Student: What is the target, and where does the binder sit?

Tutor: It is a bacterial PqqD family protein. The binder, a nanobody, sits where a strand and its adjoining loop meet a helical surface. Every structure and outcome here is a computational prediction, not a measurement.

Student: Here is the target: MPEIDNKFRPISNDNILFKPLSDGAILFEPDSEVVHTLNPSAAYIWIHCDGNHTISDIITLIKKNFSEFELQPKDAVNSIIKEFQALGLVSSE

And the starting nanobody: QVQLVQSGGGLVQAGGSLRLSCAASVRDFEFFNLGWYRQAPGKQRELVADITPSGRTNYADSGKGRFTISRDNAKNTVYLQMNRLKPEDTAVYYCHAGSLVFAELDAWGQGTQVTVSS

How do they meet?

Tutor: Numbering each chain sequentially, without an antibody scheme, the binder's CDR3 runs along target residues His36 to Asn39 and against the helix bearing Ile80, Glu83 and Leu87. CDR1 and CDR2 also touch that helix.

Student: The binder's Ala103, in CDR3, makes a backbone hydrogen bond with the target's Thr37. What's the verdict on Ala103→Ile?

Tutor: Unfavorable: predicted binding is far weaker. No reliable pose emerges, so I can only infer that isoleucine is too bulky beside the strand.

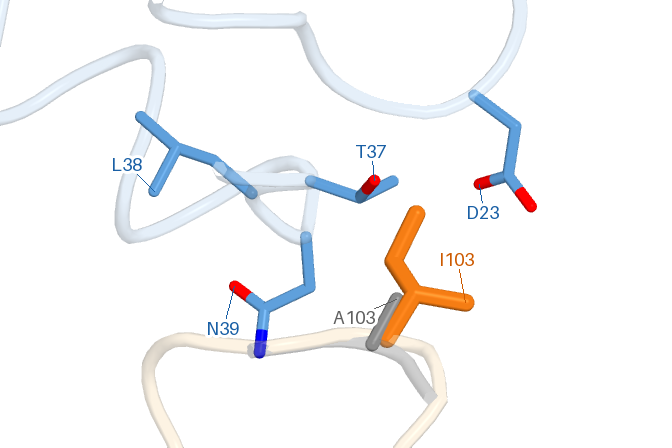
Ala103→Ile near Thr37 and Asn39, with the old side chain gray, the new one orange and target residues blue. These views use one predicted model apiece and draw its polar contacts as dashes; the discussion ignores those that don't recur across predictions.

Student: Phe102 in CDR3 packs against the target's His36, Leu38, Glu83 and Leu87. Does Phe102→Asn hurt?

Tutor: Yes, badly, in the prediction. A small polar amide probably cannot replace a ring filling this largely hydrophobic patch.

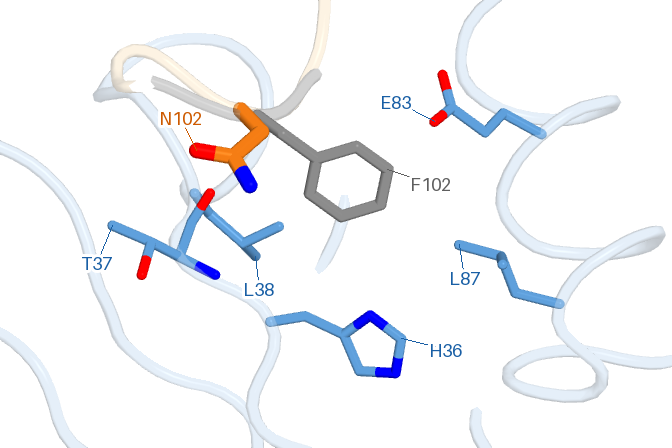
Phe102→Asn among His36, Leu38, Glu83 and Leu87.

Student: In CDR2, Ser54 hydrogen-bonds to the target's Asp75 and Arg56 touches Gln72. In CDR3, Val101 and Ala103 bond to the target's backbone. Should Ser54→Gly + Arg56→Ser + Val101→Ala + Ala103→Pro improve things?

Tutor: No, expect a steep decline. Proline lacks the amide hydrogen used in strand pairing, making it a suspect, but no substitution is isolated.

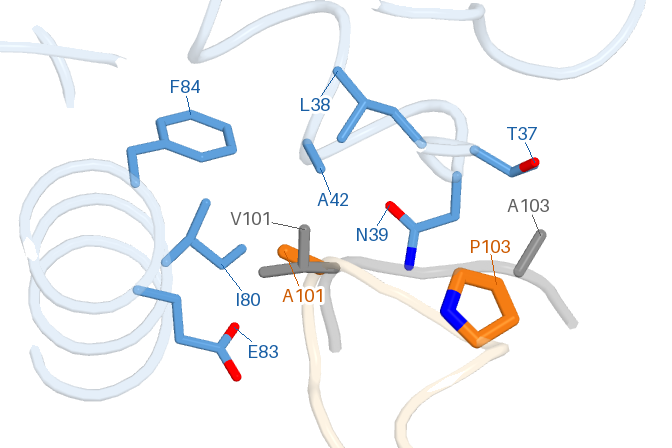
Val101→Ala + Ala103→Pro near Thr37, Asn39 and Ile80.

Student: Val101 pairs with the backbone of the target's Asn39 and touches Ala42, Ile80 and Glu83. How does Val101→Leu change binding?

Tutor: It leaves predicted binding as is. Leucine keeps the pairing and trades Ala42 for Phe84, while the binder's Phe102 loses Glu83. The changes seem to cancel.

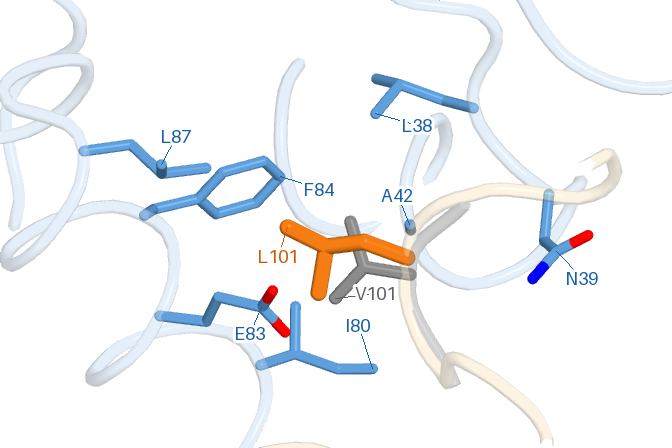
Val101→Leu near Ala42, Ile80 and Phe84.

Student: Phe31 in CDR1 lies on the target's Lys82, Glu83 and Ala86. Is Phe31→Val favorable or unfavorable?

Tutor: Strongly unfavorable, as modelled. Valine is presumably too short to cover the helix as a flat ring does.

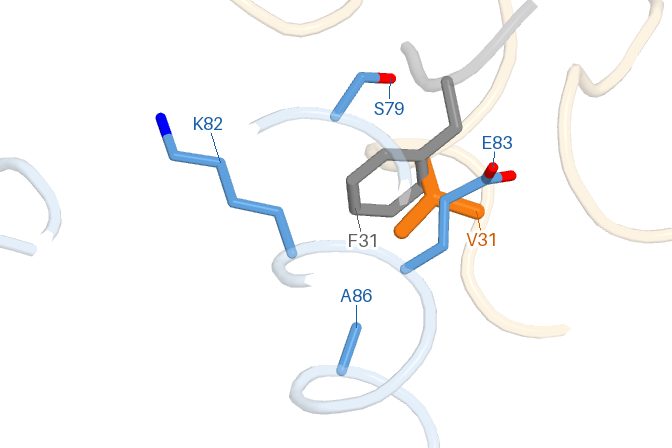
Phe31→Val beside Lys82, Glu83 and Ala86.

Student: Thr52 in CDR2 grazes the target's Gln72 and Asp75, Ser54 bonds to Asp75, and Val101 and Phe102 lie between strand and helix. Would Thr52→Ser + Ser54→Lys + Val101→Arg + Phe102→Thr beat the best design so far?

Tutor: Probably not; it is predicted to fall far short. Losing the ring or burying a charge could each explain that.

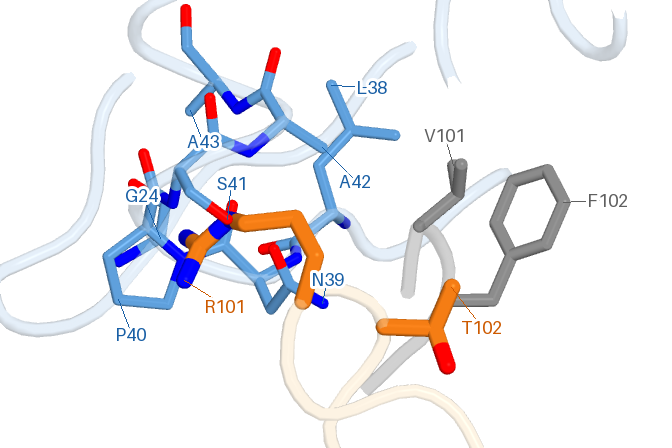
Val101→Arg + Phe102→Thr, laid onto the earlier pose near Leu38, Asn39 and Ala42.

Student: What's the verdict on Val101→Ala alone, shortening the side chain that touches Ala42, Ile80 and Glu83?

Tutor: Favorable: stronger predicted binding, making this the best design so far. Alanine keeps Asn39 and Ile80. The binder's Phe102 gains Phe84 and Leu89, and its Ser99 gains a hydrogen bond to Glu83. The smaller residue may let the loop settle closer.

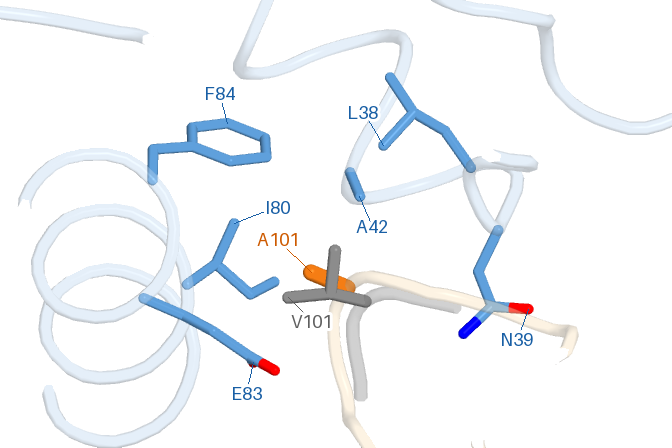
Val101→Ala near Asn39, Ile80 and Phe84.

Student: Leu100 in CDR3 bonds through its backbone to the target's Asn39 and touches Ala76 and Ile80. Does Leu100→Phe hurt?

Tutor: No, predicted binding is essentially unchanged, so leucine stays. The ring keeps those contacts and adds Ser79, suggesting spare room but little to gain.

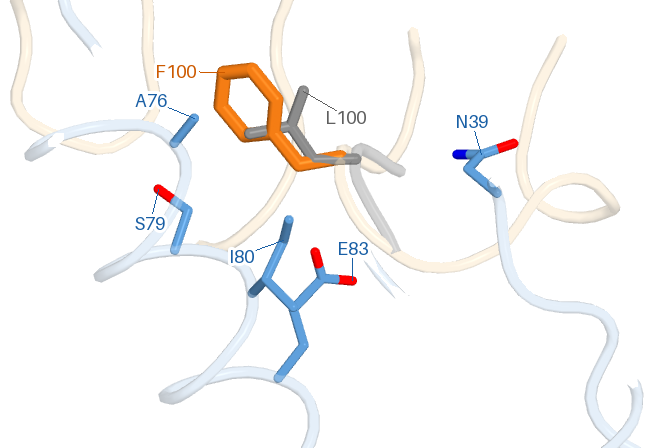
Leu100→Phe beside Ala76, Ser79 and Ile80.

Student: Phe31 now also touches the target's Met1, Pro53 in CDR2 brushes Ser79, Ser99 in CDR3 bonds to Asn39 and Glu83, and Ala103 pairs with Thr37. Should Phe31→Arg + Pro53→Thr + Ser99→Tyr + Ala103→Ser help?

Tutor: No, expect a large decline. Losing the ring at 31 or crowding position 99 are plausible causes, though I cannot separate them.

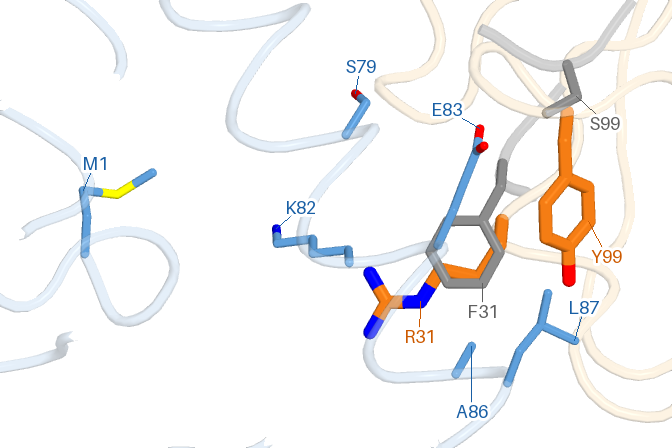
Phe31→Arg + Ser99→Tyr near Lys82, Glu83 and Ala86.

Student: Arg27 in CDR1 skims the target's Ala86 and Leu87, while Phe31, Ser99 and Leu100 all meet that helix. What does Arg27→Lys + Phe31→Tyr + Ser99→Glu + Leu100→Ile do?

Tutor: It severely erodes predicted binding. Glutamate next to the target's Glu83 could be repelled, but this candidate alone cannot establish that.

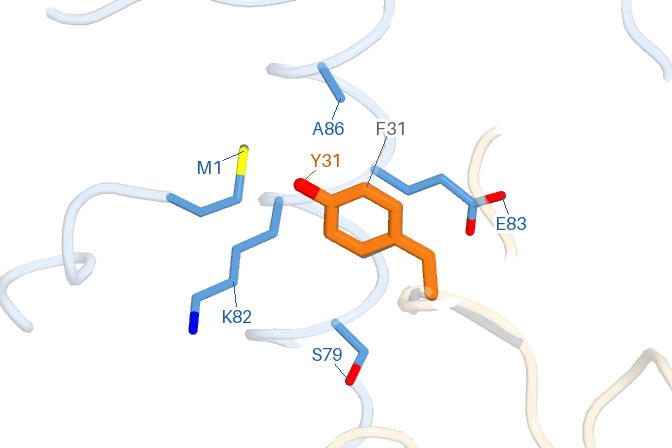
Phe31→Tyr, laid onto the earlier pose near Lys82, Glu83 and Ala86.

Student: Ala103 pairs with Thr37 and also rests against it. Is Ala103→Val favorable?

Tutor: It looks neutral in the prediction, so alanine stays. Valine keeps the pairing and adds contact with Asn39, while Ser99 loses its bond there. Isoleucine's extra carbon may have been too much, though that candidate also had Val101.

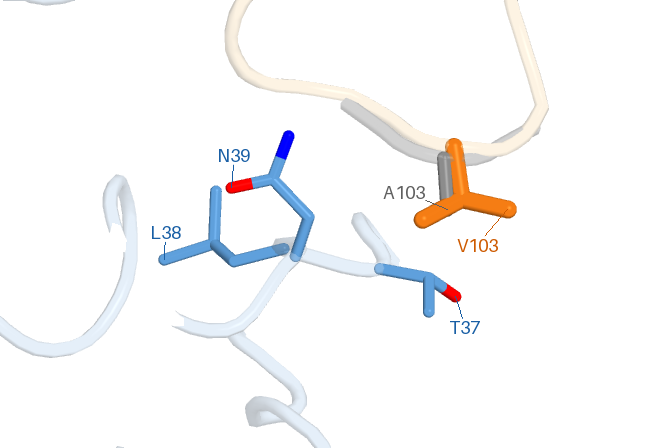
Ala103→Val beside Thr37 and Asn39.

Student: Ser99's side chain hydrogen-bonds to the target's Glu83. Would Ser99→Leu beat the best design so far?

Tutor: Probably not; it is predicted to be far worse. Leucine likely crowds the carboxylate while offering it no hydrogen bond.

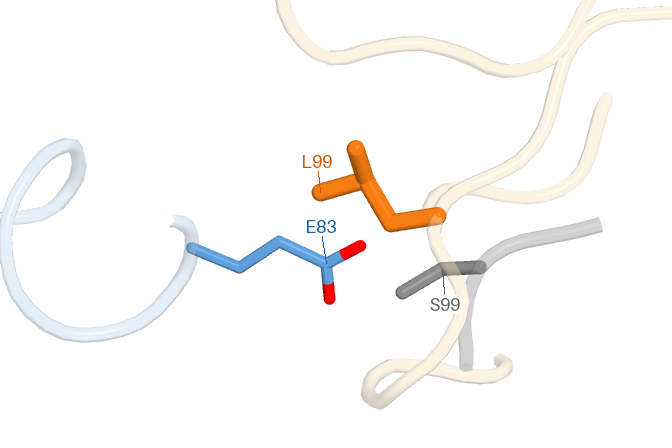
Ser99→Leu beside Glu83.

Student: Ala101 pairs with Asn39 and touches Ile80. What's the verdict on Ala101→Trp?

Tutor: Unfavorable: much weaker predicted binding. A space that tolerates leucine and prefers alanine probably cannot hold an indole ring.

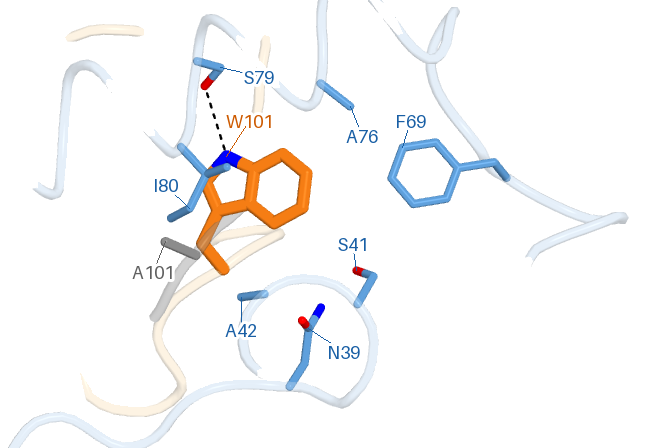
Ala101→Trp near Asn39, Ala42 and Ile80.

Student: Does Ser99→Glu alone hurt, replacing the serine bonded to Asn39 and Glu83?

Tutor: Yes, predicted binding drops sharply. Like leucine, glutamate offers Glu83 no donor, and it probably adds charge repulsion. That could suffice to explain the earlier combination containing it.

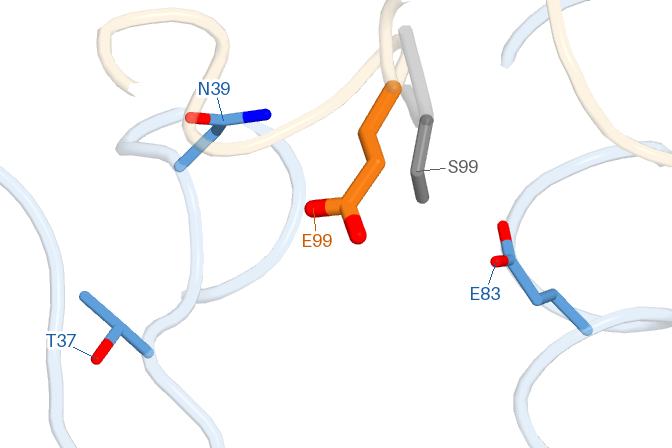
Ser99→Glu, laid onto the earlier pose near Asn39 and Glu83.

Student: Asp28 in CDR1 grazes the target's Leu87, and Ser54 bonds to Asp75. In CDR3, Gly98 has no lasting contact, and Glu104 bonds to Thr37's backbone. Should Asp28→Asn + Ser54→Val + Gly98→Arg + Glu104→Asp help?

Tutor: Yes, improvement is expected, and all four carry forward. Asn28 touches Glu83, while Val54 and Asp104 rest on Asp75 and Thr37 without the old hydrogen bonds. Arg98 finds no consistent partner. Arg56 gains a bond to Gln72, but Ser99 loses both of its bonds. These contacts don't clearly explain the gain; a more positive binder may suit this acidic surface.

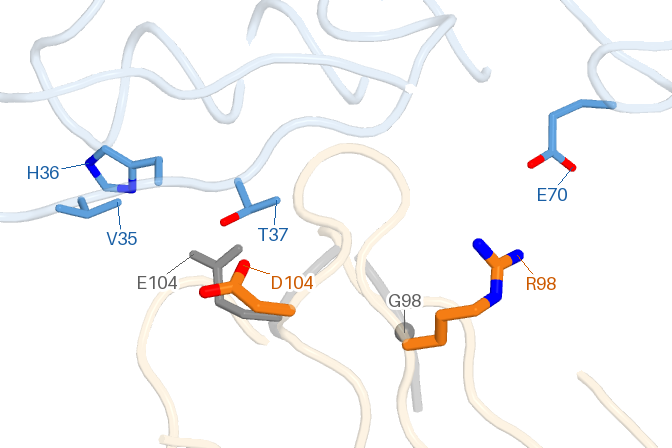
Gly98→Arg + Glu104→Asp near His36, Thr37 and Glu70.

Student: Ser99 now only brushes Glu83. How does Ser99→Asn change binding?

Tutor: It boosts predicted binding and becomes the best design so far. Asparagine restores a hydrogen bond to Glu83, although Arg56 loses its bond to Gln72. The amide apparently reaches farther than serine and supplies the donor that leucine and glutamate lack.

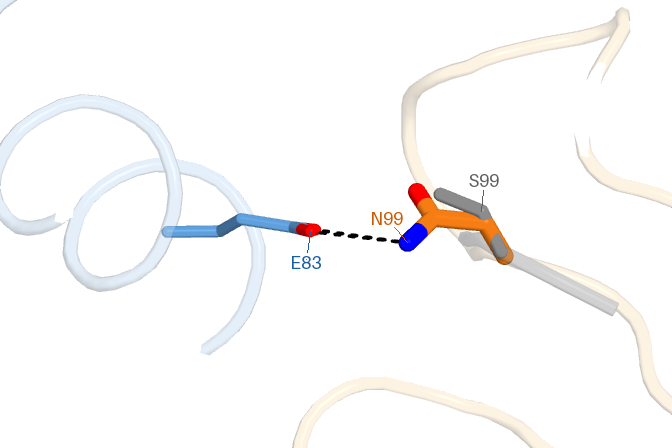
Ser99→Asn beside Glu83.

Student: Asn33, by CDR1's end, grazes the target's Glu70, Pro53 brushes Met1 and Ser79, Asn99 bonds to Glu83, and Leu100 contacts Asn39 and Ile80. Is Asn33→Tyr + Pro53→Leu + Asn99→Leu + Leu100→Met favorable?

Tutor: It is predicted to be strongly unfavorable. Leucine at 99 fared badly alone, so it is a likely contributor.

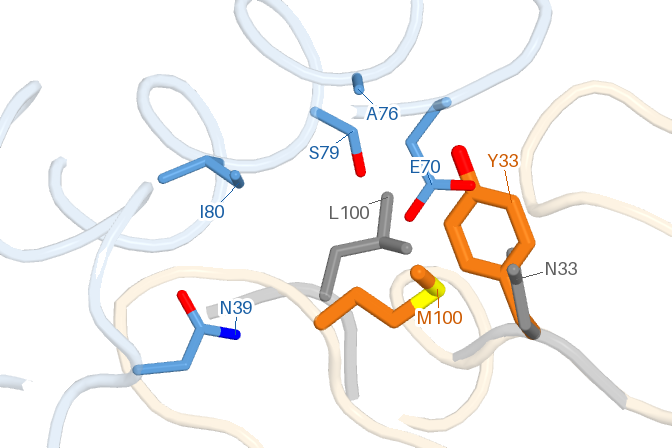
Asn33→Tyr + Leu100→Met, laid onto the earlier pose near Glu70 and Ile80.

Student: Phe31 still covers Lys82, Glu83 and Ala86. Would Phe31→Tyr beat the best design so far?

Tutor: Probably not; they are predicted to be even, so phenylalanine stays. Tyrosine keeps Lys82 and Glu83 but loses Ala86, while the binder's Ala101 gains Phe84. The ring seems to matter more than the hydroxyl.

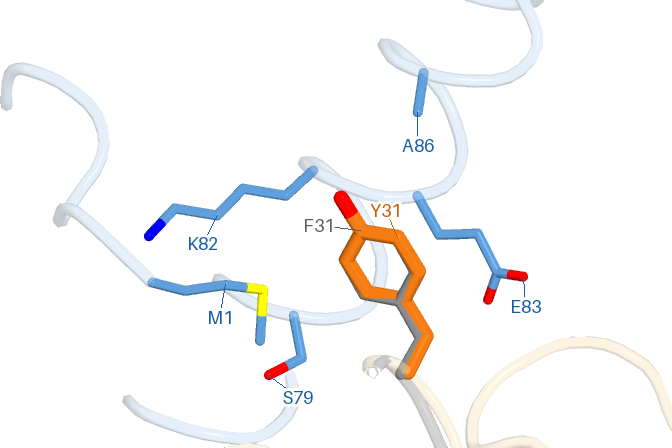
Phe31→Tyr beside Lys82, Glu83 and Ala86.

Student: Which design is best overall?

Tutor: The one carrying Asp28→Asn + Ser54→Val + Gly98→Arg + Ser99→Asn + Val101→Ala + Glu104→Asp: QVQLVQSGGGLVQAGGSLRLSCAASVRNFEFFNLGWYRQAPGKQRELVADITPVGRTNYADSGKGRFTISRDNAKNTVYLQMNRLKPEDTAVYYCHARNLAFADLDAWGQGTQVTVSS

It is predicted to bind far better than the start, with moderate confidence in its interface. In this model, Arg98 also forms a salt bridge with the target's Glu70.

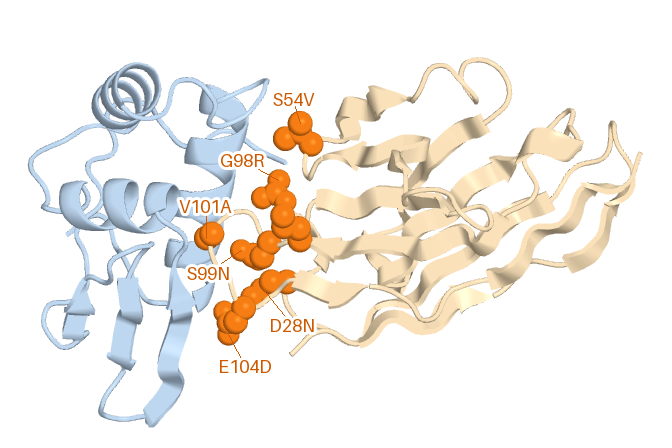
The final complex, with the target pale blue, the binder pale orange and side chains that differ from the start as orange spheres.

Student: So what does this target want from a binder?

Tutor: The predictions favor a CDR3 whose backbone bonds to the target's Thr37 and Asn39. On the binder, they favor a hydrogen-bond donor at 99 facing Glu83, leucine or phenylalanine at 100 and little alanine at 101 against Ile80, phenylalanine at 102 between strand and helix, and alanine or valine at 103. CDR1 does best with an aromatic ring at 31 over Lys82 and Glu83. Extra positive charge may help, though it was never isolated. They disfavor leucine or glutamate at 99, tryptophan at 101, isoleucine at 103, and small replacements for the rings at 31 and 102.